Biochemist: The target is a MerR family transcriptional regulator from Gammaproteobacteria, possibly just one domain: MPLKNQSRLYTISDLASEFGITPRTIRFYESERLLEPESRESHGTRHYGERARVRLKLILRGKRLGFSLAESKSLIELYNADSDNTEQLQRFLELIAQHRQQLQRQKQDIAVLEQELDAAEQRVRQAMPGSTAN

The starting binder is a nanobody, numbered sequentially along its chain: QVQLQESGGGLVQAGGSLRLSCAASGRNVKELILGWFRQAPGKEREFVAAVSWSERSTYNADSVKGRFTISRDNAKNTVSLQMNSLKPEDTAVYYCAAAKFGFDDDDDFPYWGQGTQVTVSS

The two are predicted to dock like this:
């Protein structure tokens, strides 16, 4: 195996296996311009570089966090391997904050419903014959 | 929150054509991947075709390539499947489906229509 090579190449099968997705999905991301192959060999297997692998990681992280693919695409379009990526990181924080706020609202709605169920249960138990002054 | 309704199914002779349509409604439907699946009696549901929100990318299963064409109209929030050169083996219930992120299998599609029957007589 080569030692830490900056120009390491991956086949579509390598990436599909690493990330647990199909070559069909990788080709779909490529057609949507989310990924680009490193070499455009017209009669050979497509090869992807580390830039494409990083983009695929970003796409799949967005899926894990509940982002839409459009939101994930906005992060990918801001990525630049030759910079500190301050703008991308700021956008990422904005998306995280938006999704966290939505999640917190859902948690509060669930907590309120649980409290309503508890109160209803207590009223029913107190209305049961023989429940008073045990 | 996303509803899908198919139309255009029916009975058609082998070699004929049929056009299915699916109306999508709900929040952020323009950001969804729209597609079609089908399920013949006694078989697993299978992917037929999909089209991205950009309308730029389409993907067809090998079994229907050259015969079926998927398209979408983002102004009307509809997806259509033009089916030409139909064969008896195309007989199935056809489902409109929508996904947020990918289309590797059924699990990627959280939204489904009720289905429309397509019957191809020999």

Where does it sit?

Structural biologist: On a mostly helical surface. CDR1 and CDR2 gather around the target's Phe28 and Glu32, while CDR3 stretches from Thr22 and Arg24 to a patch between Ile59 and Leu69. All structures and binding outcomes here come from computation, not measurement.

Biochemist: What does Tyr59Arg do in the binder's CDR2?

Structural biologist: Predicted affinity is essentially unchanged. Arginine lies against the target's Arg24 as tyrosine did, now pairing like charges. A new salt bridge from binder Asp105 to Arg24 may compensate. The start remains the current lead.

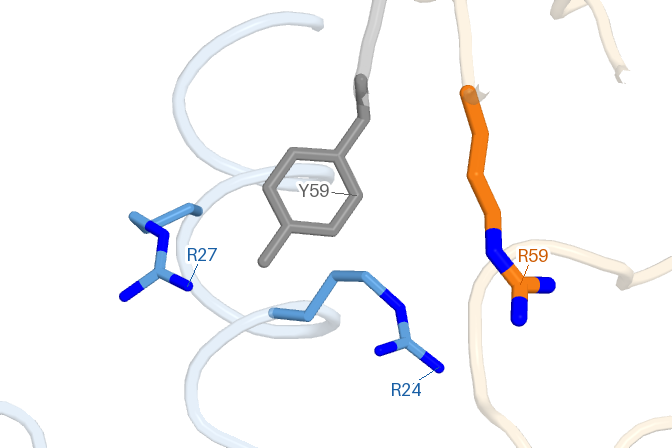
Tyr59Arg, with the old side chain gray, the new one orange, and target residues Arg24 and Arg27 blue. The close-ups each come from a single predicted structure, whose polar contacts are dashed; some don't hold up in repeat predictions, and the text doesn't count them.

Biochemist: And Phe101Val, in CDR3?

Structural biologist: That is predicted to impair binding. Phenylalanine nestles among the target's Ile59, Gly62, Lys63, Phe67, Ser68 and Leu69. Valine is probably too short to span them, and the design has no reliable pose.

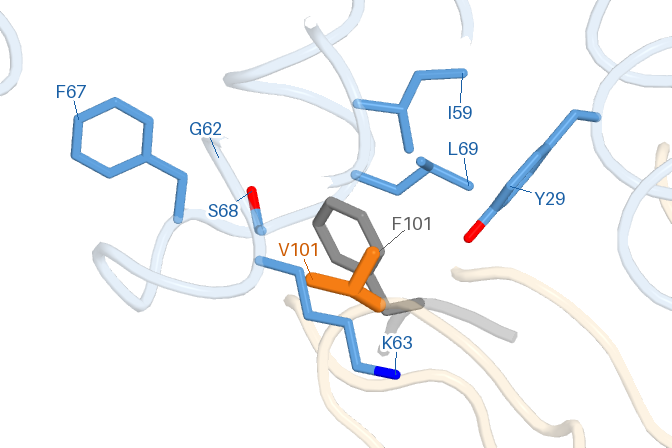
Phe101Val with target residues including Ile59, Phe67 and Leu69.

Biochemist: What about Glu31Gln/Phe101Ile?

Structural biologist: Predicted affinity decreases, and the pose is uncertain. Glu31, in CDR1, only grazes the target's Ser68, so I suspect the lost ring at 101, though the swaps aren't separated.

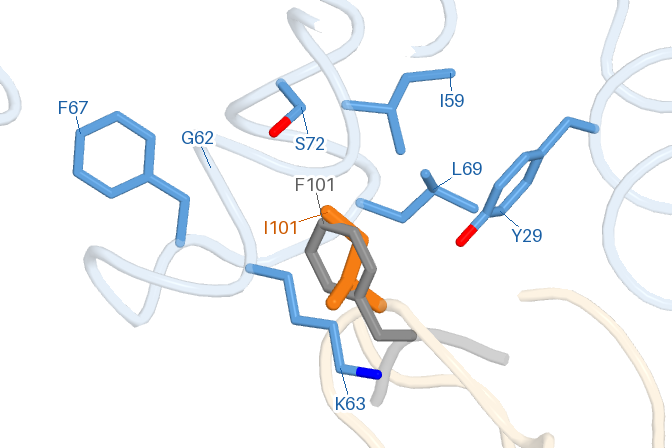
Phe101Ile with target residues including Ile59, Phe67 and Leu69.

Biochemist: How does Tyr59Phe fare?

Structural biologist: Predicted binding holds steady. The ring trades the target's Arg24 for Arg27 and Phe28, so the hydroxyl seems dispensable. The current lead stays.

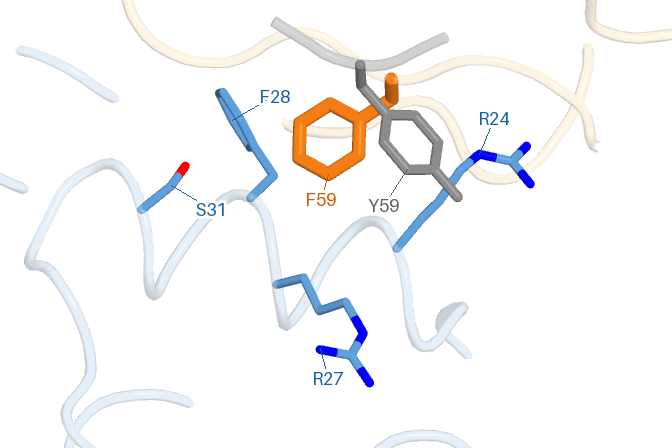
Tyr59Phe with target Arg24, Arg27 and Phe28.

Biochemist: Ser54Tyr, in CDR2?

Structural biologist: It is predicted to impair binding. Serine hydrogen-bonds to the target's Glu32, and a bulky ring probably cannot put its hydroxyl in the same place. No dependable pose emerges.

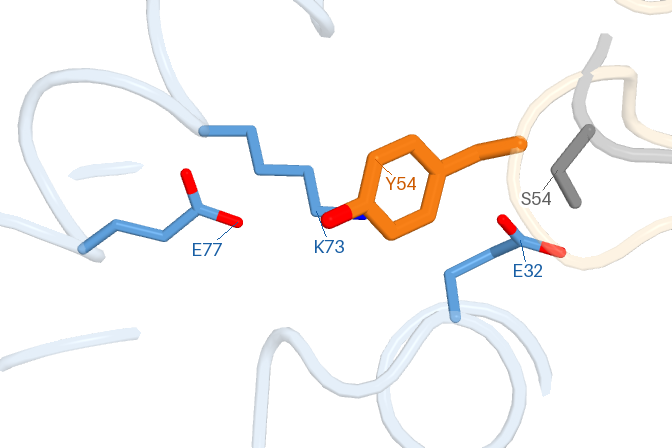
Ser54Tyr laid onto the earlier design's pose, with target Glu32, Lys73 and Glu77.

Biochemist: What happens with Gly102Ser in CDR3?

Structural biologist: Predicted affinity increases, making this the current lead. Glycine merely brushes the target's Tyr29, whereas serine rests against Thr25, plausibly filling a small gap.

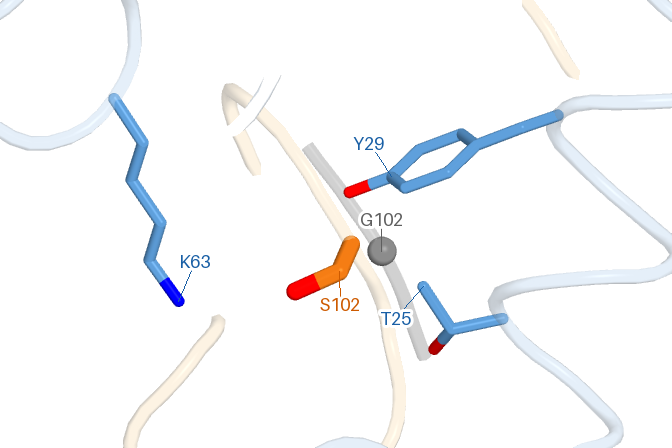
Gly102Ser with target Thr25, Tyr29 and Lys63.

Biochemist: On that background, Phe101Arg?

Structural biologist: Predicted affinity decreases sharply, with no trustworthy pose. Arginine has length, but would bring a positive charge into a largely nonpolar patch beside the target's Lys63.

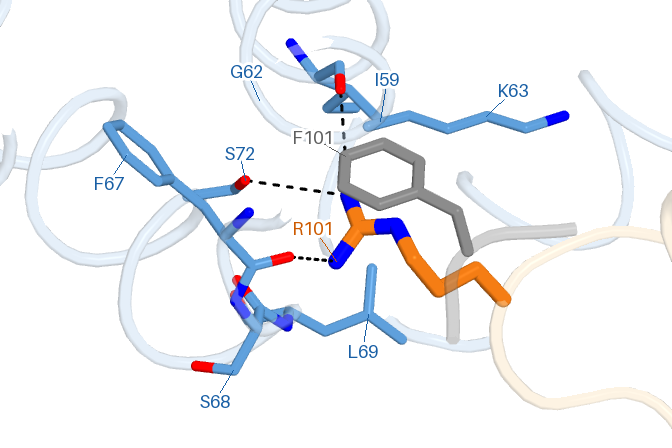
Phe101Arg with target residues including Ile59, Lys63 and Phe67.

Biochemist: And Glu55Gly in CDR2?

Structural biologist: This swap is predicted to improve binding, and joins Ser102 in the current lead. Glutamate makes no lasting contact, and glycine hardly reaches the target's Glu32. Elsewhere, binder Glu31, Ala50 and Trp53 gain packing on target Ala70, Phe28 and Tyr29 respectively, while binder Ser57 and Tyr59 lose hydrogen bonds. Glycine may let the loop settle differently, or relieve repulsion from Glu32.

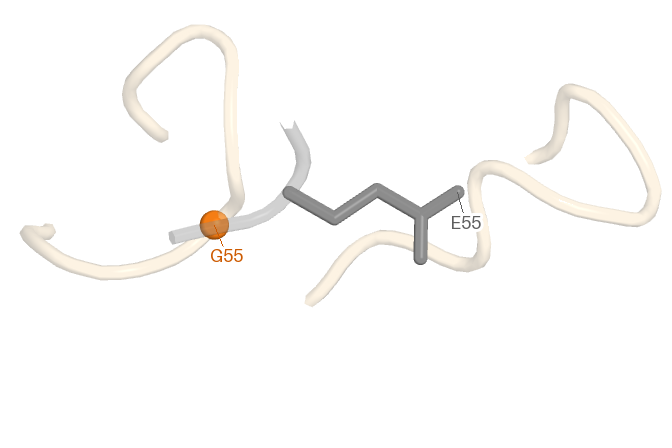
Glu55Gly, with no target residue near enough to draw.

Biochemist: What about nearby Trp53His?

Structural biologist: A large decrease in affinity is predicted. Tryptophan covers the target's Phe28, Tyr29, Glu32 and Leu69, while histidine packs only against Ala70. The smaller, more polar ring apparently cannot bridge that surface.

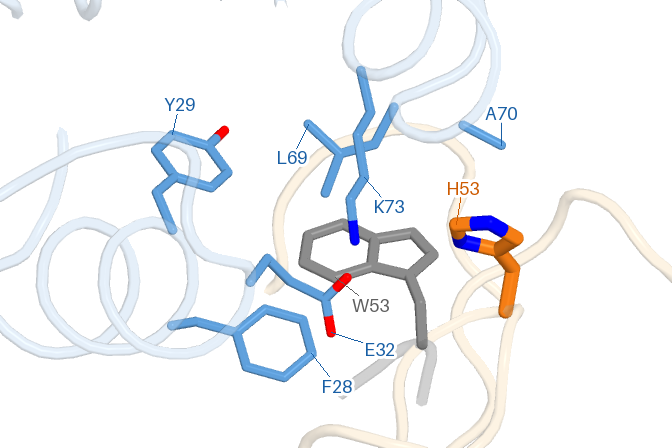
Trp53His with target residues including Phe28, Tyr29, Leu69 and Ala70.

Biochemist: Ser52Asp, in the same loop?

Structural biologist: It is predicted to impair binding severely, and the pose becomes unreliable. Serine tucks against the target's Phe28 and hydrogen-bonds to Glu32. Aspartate would likely crowd that spot and set two negative charges together.

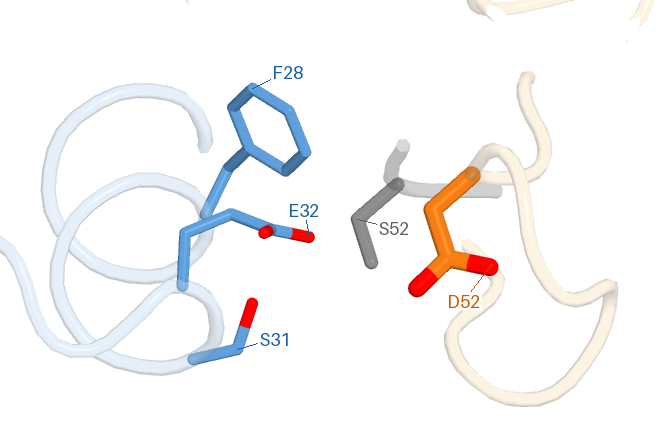
Ser52Asp with target Phe28, Ser31 and Glu32.

Biochemist: How about Arg56Tyr/Thr58Tyr, also in CDR2?

Structural biologist: Predicted affinity decreases. Position 56 no longer puts a positive charge near the target's Arg33, but tyrosine there only skims Ser31 and Glu32. Position 58 just grazes Phe28 either way. Meanwhile, binder Trp53 shifts from Phe28 and Tyr29 to Ala70 and Lys73, which may be the cost, though neither swap can be singled out.

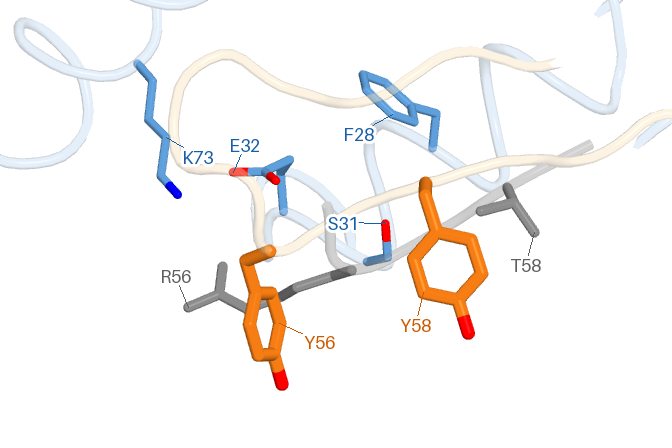
Arg56Tyr/Thr58Tyr with target Phe28, Ser31, Glu32 and Lys73.

Biochemist: What does Phe103Gly do in CDR3?

Structural biologist: Predicted affinity decreases steeply, leaving no credible pose. Phenylalanine lies against the target's Arg24 and Phe28, with its backbone hydrogen-bonded to Arg24. Glycine removes the ring and probably loosens that backbone too.

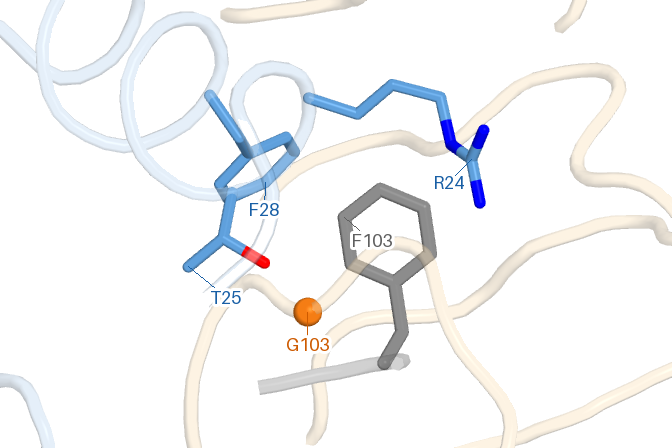
Phe103Gly with target Arg24, Thr25 and Phe28.

Biochemist: And Ser52Leu/Ser102Arg?

Structural biologist: The pair is predicted to impair binding greatly, and the model cannot place it reliably. Leucine cannot replace serine's hydrogen bond to the target's Glu32. In the current lead, Ser102 hydrogen-bonds to the target's Lys63, which arginine would likely repel. Either swap could be responsible.

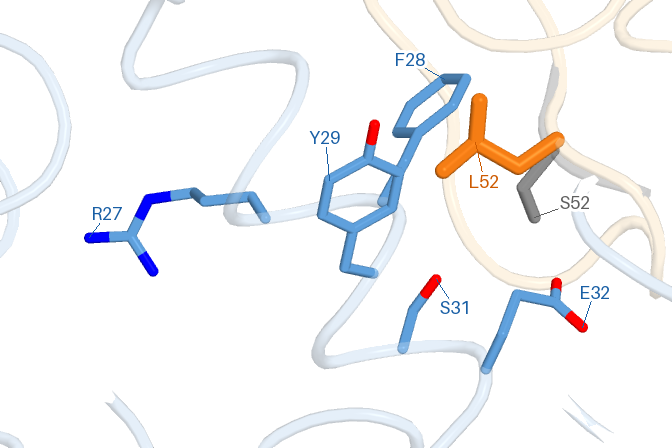
Ser52Leu laid onto the earlier design's pose, with target residues including Phe28 and Glu32.

Biochemist: Ser102Trp, then?

Structural biologist: Predicted affinity decreases by a wide margin, with no convincing pose. Serine fits between the target's Thr25 and Lys63, a space that seems far too tight for tryptophan.

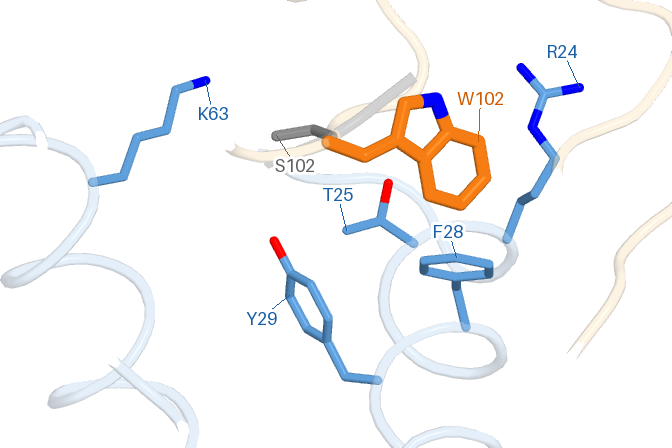
Ser102Trp with target residues including Thr25, Tyr29 and Lys63.

Biochemist: What about Ile33Leu in CDR1?

Structural biologist: It is predicted to impair binding badly. Both isomers touch the target's Phe28. Binder Ser54 loses a backbone hydrogen bond to Glu32 while Ser57 gains a bond to Ser31, but these contacts don't explain so large a drop.

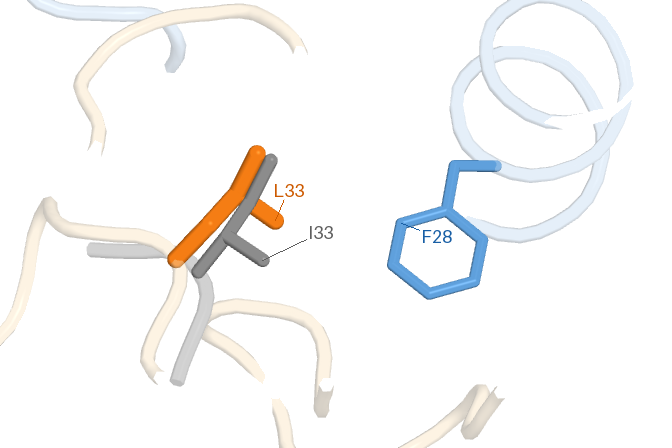
Ile33Leu with target Phe28.

Biochemist: And Phe101Arg/Asp104Glu in CDR3?

Structural biologist: A large decrease in affinity is predicted, without a settled pose. Asp104 hydrogen-bonds to the target's Thr22, Thr25 and Arg24, a network that longer glutamate might strain. But Phe101Arg is already very costly alone, so we learn little about 104.

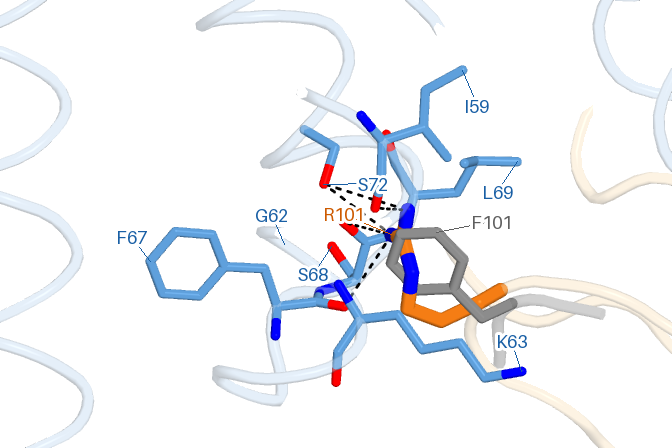
Phe101Arg with target residues including Gly62, Lys63 and Leu69.

Biochemist: How does Phe101Tyr/Pro110Asp fare in that loop?

Structural biologist: It is predicted to improve binding, and becomes the current lead. Tyrosine keeps phenylalanine's packing and its backbone hydrogen bond to the target's Tyr29, adding hydrogen bonds to Ser72 and the backbone of Phe67 and Ser68. Position 110 makes no consistent contact before or after. The new hydroxyl is the likelier cause, but an effect of Asp110 on loop shape can't be excluded.

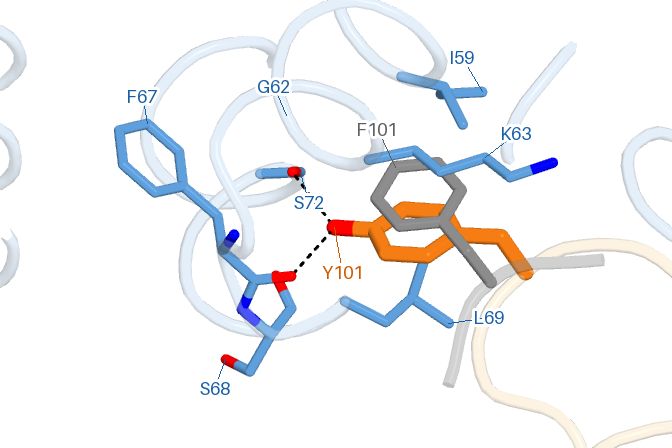
Phe101Tyr with target residues including Phe67, Ser68 and Ser72.

Biochemist: And Leu34Met in CDR1?

Structural biologist: Predicted affinity stays about level. Neither side chain has a stable contact with the target, and the current lead keeps leucine.

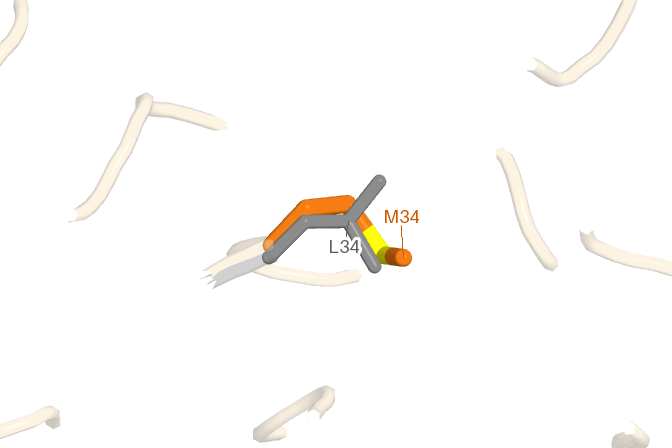
Leu34Met, with no target residue within drawing range.

Biochemist: Which design is best overall?

Structural biologist: The one carrying Glu55Gly/Phe101Tyr/Gly102Ser/Pro110Asp, with a confidently modelled interface and predicted affinity far above the start: QVQLQESGGGLVQAGGSLRLSCAASGRNVKELILGWFRQAPGKEREFVAAVSWSGRSTYNADSVKGRFTISRDNAKNTVSLQMNSLKPEDTAVYYCAAAKYSFDDDDDFDYWGQGTQVTVSS

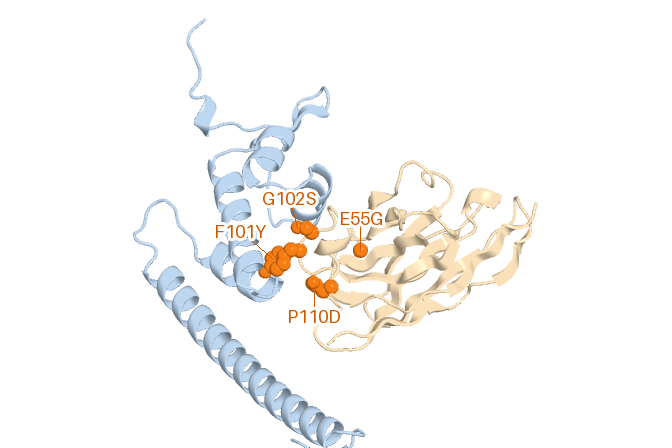
The final complex, with the target pale blue, the binder pale orange, and side chains that differ from the start as orange spheres.

Biochemist: So what does this target want from a binder?

Structural biologist: The predictions favor aromatic rings at three binder positions: tyrosine at 101 for the patch around the target's Ile59, Phe67 and Leu69, phenylalanine at 103 against Arg24 and Phe28, and tryptophan at 53 across Phe28, Tyr29 and Leu69. Around these they favor small residues: serines at 52 and 54 to hydrogen-bond with the target's Glu32, serine at 102 beside Lys63, and glycine at 55.

Binder Ile33 is best kept against the target's Phe28. Asp104's hydrogen bonds around Thr22 and Asp108's salt bridge to Lys63 persist, though neither is tested alone. Binder positions 34 and 59 tolerate the swaps tried. The predictions argue against shrinking the three rings, adding bulk at 54 or 102, and placing negative charge at 52 or positive charge at 101.